Mutating a nanobody against a clan AA aspartic protease

The target was a clan AA aspartic protease from the Cyanobacteriota/Melainabacteria group.

Target sequence: MYLRKTKSITGQFDEAGRVLLPVTLMASDGFELIVEALVNLEFTGALVLPESLARSIGWRCLGARRVQIGNHVELLHHYIGVMSLGGTTQTVVALGSYRNVAEVGHKLLSGRRLTVDFARQSVIVEEVV

Starting nanobody, numbered sequentially rather than by an antibody scheme: QVQLVESGGGSVQPGESLRLSCQASGRISSVVLMAWYRQAPGKQRELVARINSDGGTSYGDSAWGRFTISRDNTRNTVYLQMTSLNVEDTAVYYCNGLVSSGGKYSEIDEYWGRGTQVTVSS

Folding the sequences together gives this model.
């Protein structure tokens, strides 16, 4: 087994015990902000952002598409912008949420190890090399 | 709920300075960003300045070089220091915030203050 080189990100739990990760969003003018996003392992995309947040930071709207949310379909705006997780910068497409919740999904976590330790109350995300 | 309340507006002469304050109240869990916008009669509301949780800032074109946004986290207050005011700065100035409340850090709502009038005239 090779010795792994890891960069780690510390997440946290919310009041209901759900897992949060800090993601950095870059506004169209280079202004950066950190959002605590809920990890949603049921979501196959990269990112969900509140509609007001996506517009406030100037991410470009690509239009609206039908998206399956749980057991129903919603018509949601899609936004493209630049973000980073653990120092890795990338362009992503985010879904606009009318529930004002920020979430991360499979596409953003691909290639990474998420470790949730309920006994130690720790959340760590690492790149696996 | 979160409330944003502006203060510090008033009438001044061209070239003078004003400092606006915006105090946030309520069960605040995190402040993602705070911003100042303004709206002059007959114009669209425009961004003046914004500040993130780390103290990073950006400014709208109208504020460049003359205005400074800052914050005091111990008082949940954001400030806009305005210098070299001119008649074109006459507007209602609004505080805006993207804020999580009630321990729900991933739920980020937008809040607006009621505005404070700034009038610049000789």
């Amino acid at each position: 087994m090779y010795l792994r080189k890891t960069k780690s990100i510390t997440g946290q739990f919310d009041e209901a015990g759900r897992v949060l990760l800090p993601v950095t969003l870059m506004a169209s003018d280079g202004f950066e902000l950190i959002v605590e996003a809920l990890v949603n392992l049921e979501f196959t995309g990269a990112l969900v952002l509140p509609e007001s947040l996506a517009r406030s930071i100037g991410w470009r709207c690509l239009g609206a598409r039908r998206v399956q949310i749980g057991n129903h379909v919603e018509l949601l705006h899609h936004y493209i912008g630049v973000m980073s997780l653990g120092g890795t910068t990338q362009t992503v497409v985010a879904l606009g949420s009318y529930r004002n919740v920020a979430e991360v999904g499979h596409k953003l976590l691909s290639g990474r190890r998420l470790t949730v330790d309920f006994a130690r109350q720790s959340v760590i995300v690492e790149e696996v090399v | 709920q979160v409330q944003l309340v502006e203060s510090g507006g008033g009438s001044v002469q061209p070239g003078e300075s004003l400092r606006l304050s915006c105090q946030a109240s309520g069960r605040i869990s995190s402040v993602v960003l705070m911003a100042w916008y303004r709206q002059a009669p007959g114009k669209q509301r425009e961004l003046v300045a914004r500040i993130n949780s780390d103290g990073g800032t950006s400014y709208g074109d109208s504020a460049w070089g003359r205005f400074t946004i800052s914050r005091d986290n111990t008082r949940n207050t954001v400030y806009l220091q305005m210098t070299s005011l001119n008649v074109e700065d006459t507007a209602v100035y609004y505080c805006n915030g993207l804020v999580s409340s009630g321990g729900k850090y991933s739920e980020i709502d937008e809040y607006w203050g009621r505005g404070t009038q700034v009038t610049v005239s000789s």

All structures and outcomes described here were computed from models of the binding interface, and none was measured.

The first mutant, V32F in CDR1, left predicted binding about the same. Nanobody Val32 had rested against target Leu33, whereas the phenylalanine lay against target Val35. Elsewhere, nanobody Asn52, Leu98 and Ser106 lost their packing with target Leu33, Leu53 and Ala37, respectively. The larger ring seems to have rearranged the packing without adding to it, and the starting design remained the running best.

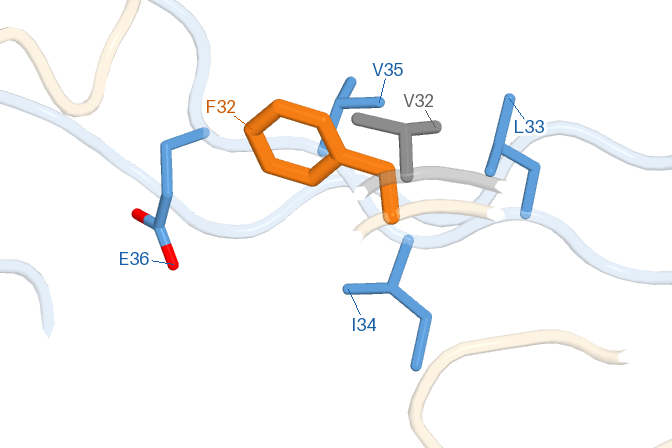
V32F is shown near target Leu33, Ile34, Val35 and Glu36, with the old side chain in gray, the new one in orange and the target's residues in blue. Each close-up shows one of several predicted models, with close polar atoms joined by dashes; the text goes by what most predictions agree on, which may be fewer bonds.

With R50S in CDR2, predicted binding was far weaker. Nanobody Arg50 had formed a salt bridge with target Asp29, packed against target Phe31 and hydrogen-bonded to the backbone of target Ser56. Arginine can do all this because it carries a flat, positively charged group on a long stem. Serine has neither the reach nor the charge, which may be why this mutant could not be placed reliably on the target.

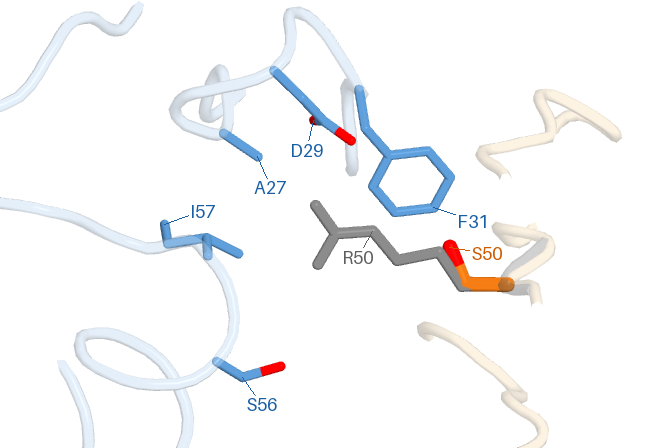
R50S is laid onto the earlier design's pose, beside target Asp29, Phe31 and Ser56.

R50N, at the same position, also gave far weaker predicted binding than the running best. No dependable arrangement of the complex emerged. Asparagine can donate hydrogen bonds, but it is short and neutral, so polarity alone was apparently not enough to connect target Asp29 and Ser56 as arginine had.

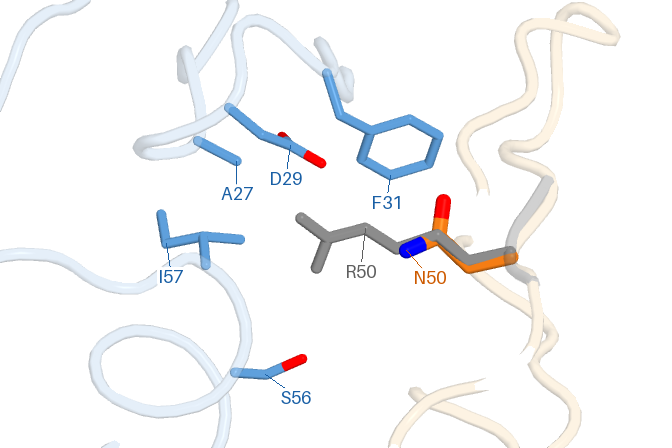
R50N is overlaid on the earlier design's pose, with target Asp29, Phe31 and Ser56 nearby.

An aromatic ring came next, in R50F, and predicted binding was again much weaker. Phenylalanine could in principle pack with target Phe31, but it offers nothing to replace the salt bridge or the hydrogen bond, and the nanobody's placement was uncertain. Together, these substitutions suggested that the site needed arginine's combination of length, charge and hydrogen bonding. Arg50 stayed.

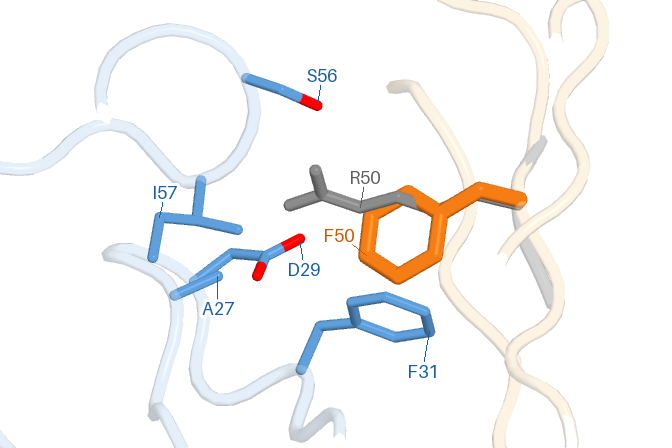
R50F is drawn on the earlier design's pose, among target Ala27, Asp29, Phe31, Ser56 and Ile57.

The CDR1 mutation L33D weakened predicted binding sharply. Nanobody Leu33 had packed against target Phe31, the same ring that Arg50 touched. The aspartate mutant yielded no trustworthy model of the complex, so its contacts were unknown. A likely explanation is the cost of taking a charged group out of water and setting it against a nonpolar surface. The leucine was kept.

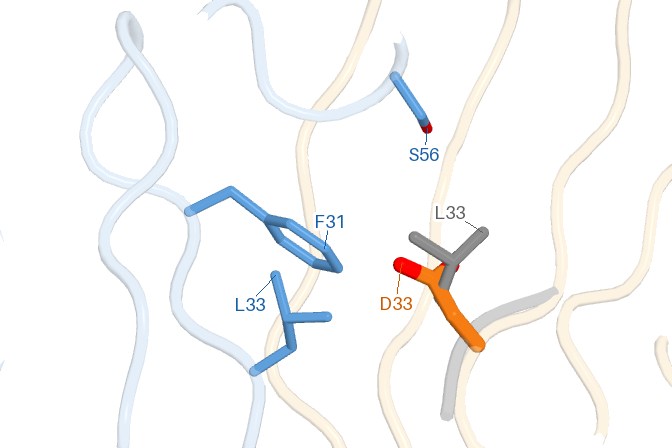
L33D is laid onto the earlier design's pose, next to target Phe31, Leu33 and Ser56.

In CDR3, I108V made predicted binding far weaker. Nanobody Ile108 had leaned on target Val35 while its backbone hydrogen-bonded to that of target Asn100. Valine is only one carbon smaller, yet the mutant had no well-defined position on the target. Perhaps the full isoleucine side chain was needed to fill this hydrophobic spot and steady the backbone pairing, although the contacts alone did not explain so large an effect.

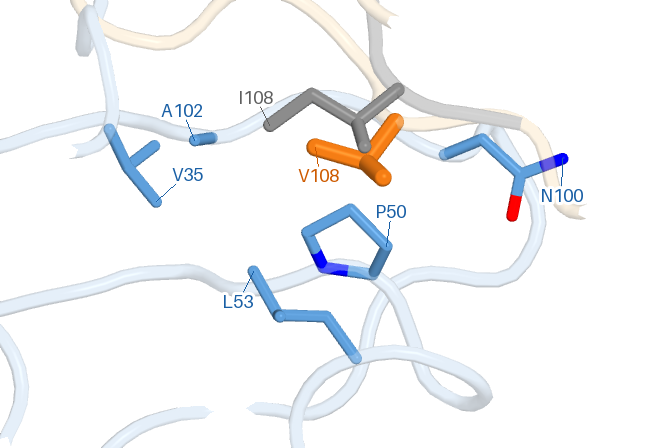
I108V is superimposed on the earlier design's pose, near target Val35, Leu53 and Asn100.

G103L, also in CDR3, made predicted binding stronger. Nanobody Gly103 had only grazed target Asp14 and Glu15, whereas leucine packed against Glu15, a charged residue whose side chain nevertheless has a nonpolar stem. Nanobody Leu33, Ser106 and Glu107 gained packing with target Leu33, Leu20 and Asn100, respectively. Meanwhile, nanobody Asn52 lost contact with target Leu33, and nanobody Tyr105 with target Leu20 and Glu36. The benefit may have come from the added surface, or from a less flexible loop once glycine was gone. This mutant became the running best.

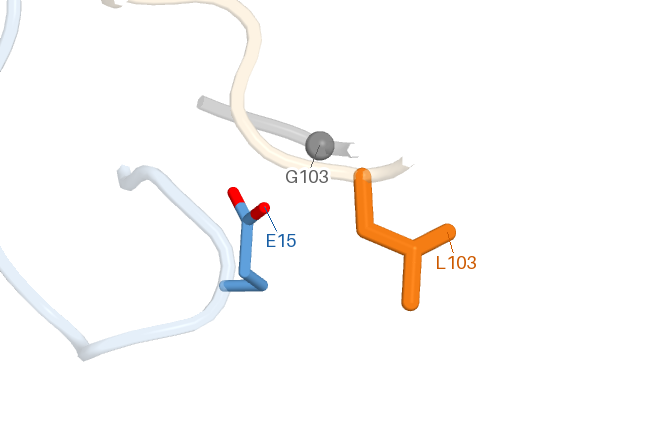
G103L is shown beside target Glu15.

On that new background, I108E led to much weaker predicted binding. The model could not settle on how the nanobody sat against the target. Glutamate has the backbone atoms needed to pair with target Asn100, so the trouble probably lay in bringing a charge to where isoleucine had met target Val35. Taken with the valine result, this suggested that both size and hydrophobicity mattered, and Ile108 was retained.

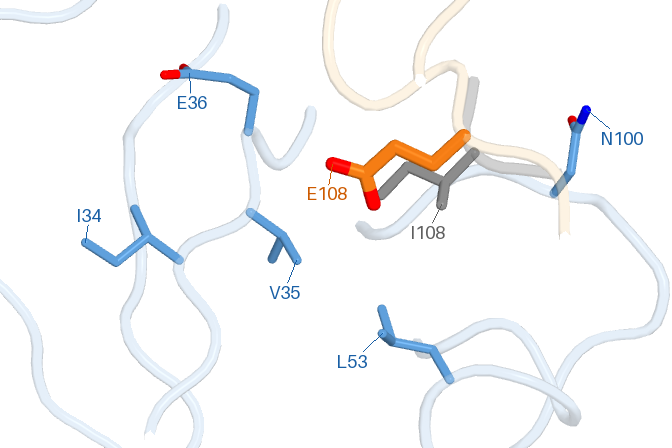
I108E is laid onto the earlier design's pose, near target Val35, Glu36, Leu53 and Asn100.

Predicted binding was essentially unchanged by L103H. The histidine kept the leucine's packing against target Glu15 and added a hydrogen bond to it. Such a bond competes with water and can be worth little overall. The similar results for two unlike side chains suggested that having some bulk here mattered more than its exact chemistry. The running best kept Leu103.

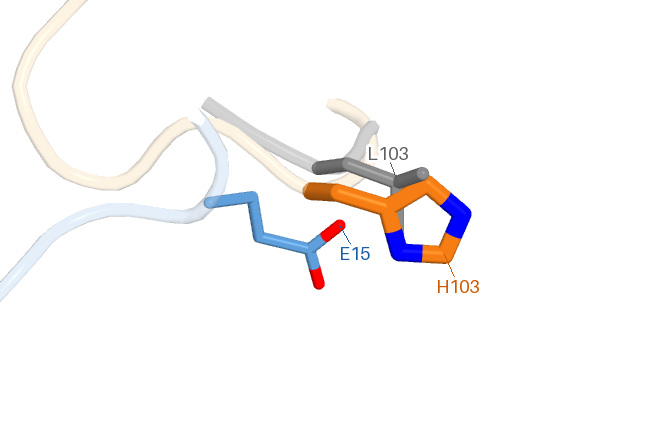
L103H is shown with target Glu15.

M34E, at the end of CDR1, produced far weaker predicted binding. Neither the methionine nor the glutamate made a lasting contact with the target, so the interface offered no direct explanation. This position usually points into a nanobody's core, where a buried charge could disturb the support for neighbouring Val32 and Leu33. The mutation was discarded.

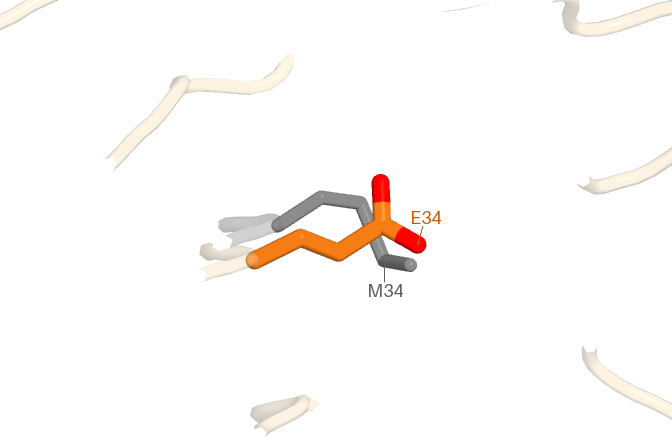
M34E is shown on the nanobody, with no target residue close enough to be drawn.

The CDR2 mutation T57I made little difference to predicted binding. Threonine and isoleucine alike only brushed target Phe31. Extra hydrophobicity presumably brought nothing because the side chain sat too far toward the edge of the interface to use it. Thr57 remained.

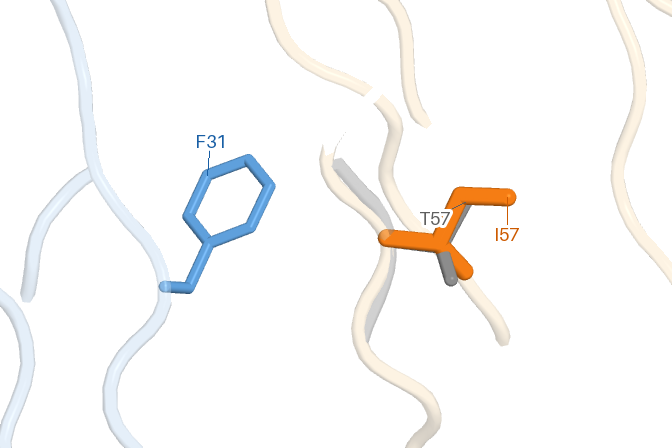
T57I is shown near target Phe31.

With S106N in CDR3, predicted binding became stronger. In the running best, nanobody Ser106 had packed against target Leu20. Asparagine instead lay against target Ala37 and Leu38 and hydrogen-bonded to target Arg18, while both its side chain and its backbone bonded to the backbone of target Ala102. Its amide can donate and accept hydrogen bonds at once, which plausibly suited the space between an arginine and an exposed strand.

Beyond the mutated site, nanobody Leu103 gained backbone hydrogen bonds with target Glu15 and Ala16, and nanobody Arg27 formed a salt bridge with target Glu15, although nanobody Glu107 no longer packed against target Asn100. S106N joined G103L in the running best.

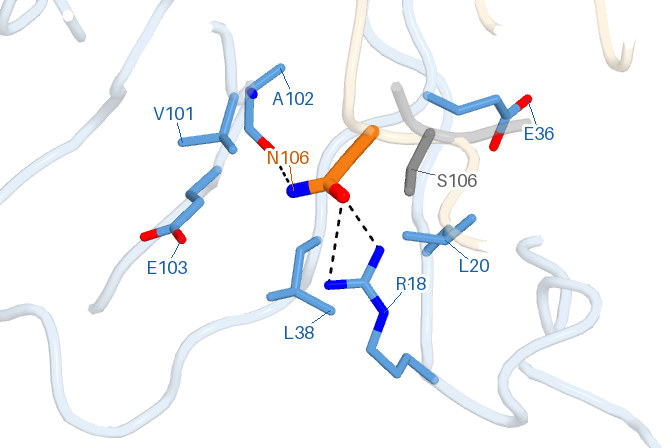
S106N is shown among target Arg18, Leu20, Leu38 and Ala102.

D109A, further along CDR3, weakened predicted binding. Nanobody Asp109 had hydrogen-bonded to target Asn100, whereas alanine, with no polar group on its side chain, made no persistent contact. Target Glu15 also lost its salt bridge with nanobody Arg27, along with its packing and backbone hydrogen bond with nanobody Leu103. The aspartate may therefore have helped position the whole loop, and it was kept.

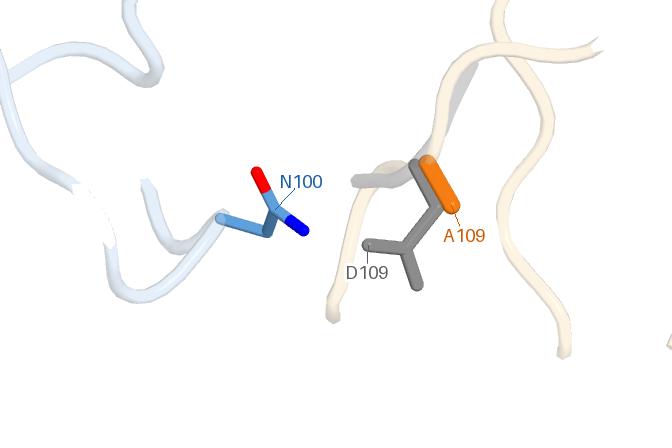
D109A is shown beside target Asn100.

Stronger predicted binding followed from L98F, near the start of CDR3. Nanobody Leu98 had touched target Leu53 alone, while phenylalanine spread across Ser52, Leu53 and Ser56 of the same target helix. Nanobody Asn52 regained its packing with target Leu33, and nanobody Glu110 lost its contact with target Ser52. The broad ring probably covered the face of the helix more fully than leucine could. L98F was carried into the running best.

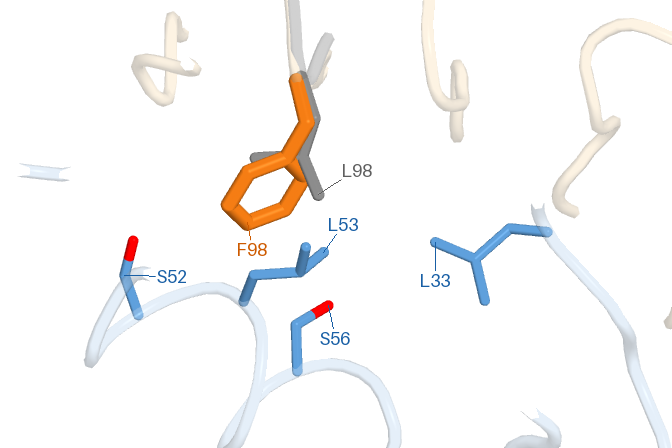
L98F is shown with target Leu33, Ser52, Leu53 and Ser56.

N106Y left predicted binding roughly level with the running best. Tyrosine preserved the hydrogen bond to target Arg18, the packing with target Ala37 and Leu38, and the backbone pairing with target Ala102. It added packing against target Arg18, Leu20 and Val101, but gave up the side-chain bond to Ala102. Next door, nanobody Tyr105 lost its packing with target Gln12 and Asp14 and its hydrogen bond to target Glu15. Gains and losses appeared to cancel, so Asn106 stayed.

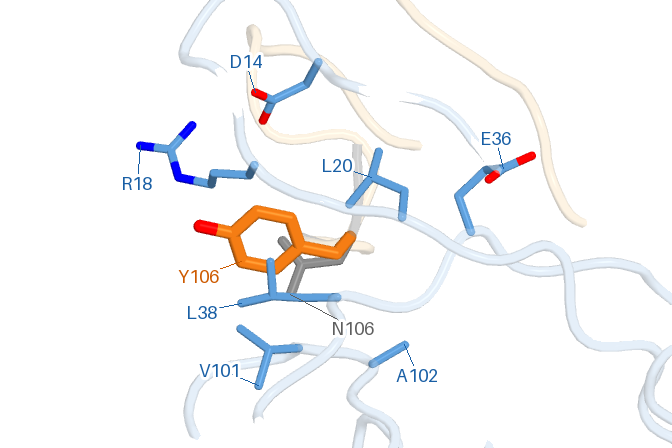
N106Y is shown among target Arg18, Leu20, Leu38, Val101 and Ala102.

The best design overall combined G103L, S106N and L98F. Its predicted binding was far stronger than that of the starting nanobody, and its interface was modelled with confidence.

Final sequence: QVQLVESGGGSVQPGESLRLSCQASGRISSVVLMAWYRQAPGKQRELVARINSDGGTSYGDSAWGRFTISRDNTRNTVYLQMTSLNVEDTAVYYCNGFVSSGLKYNEIDEYWGRGTQVTVSS

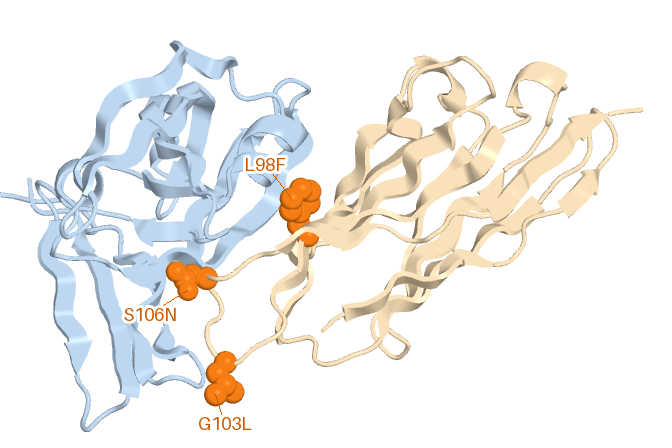
The whole final complex is shown with the target in pale blue, the nanobody in pale orange and the side chains that differ from the start as orange spheres.

Around target Asp29 and Phe31, the predictions favored an arginine at nanobody position 50, where no replacement tried was tolerated, and a hydrophobic residue such as leucine at position 33. Nanobody Asn52 and Ser58 also packed and hydrogen-bonded in this region, though their importance went untested. Against the target helix carrying Ser52, Leu53 and Ser56, a broad aromatic ring was preferred at nanobody position 98.

Along the rest of CDR3, the predictions favored leucine or histidine over glycine at position 103, within reach of target Glu15. Position 106 was best served by a side chain able to hydrogen-bond to target Arg18 while packing against target Ala37 and Leu38, as asparagine and tyrosine both did. Isoleucine suited position 108, against target Val35, and aspartate suited position 109, bonded to target Asn100.

The changes to avoid, by these predictions, were negative charge at nanobody positions 33, 34 or 108, loss of Arg50, and trimming of Ile108 or Asp109. Added hydrophobic bulk at positions 32 and 57 was tolerated but brought no predicted gain.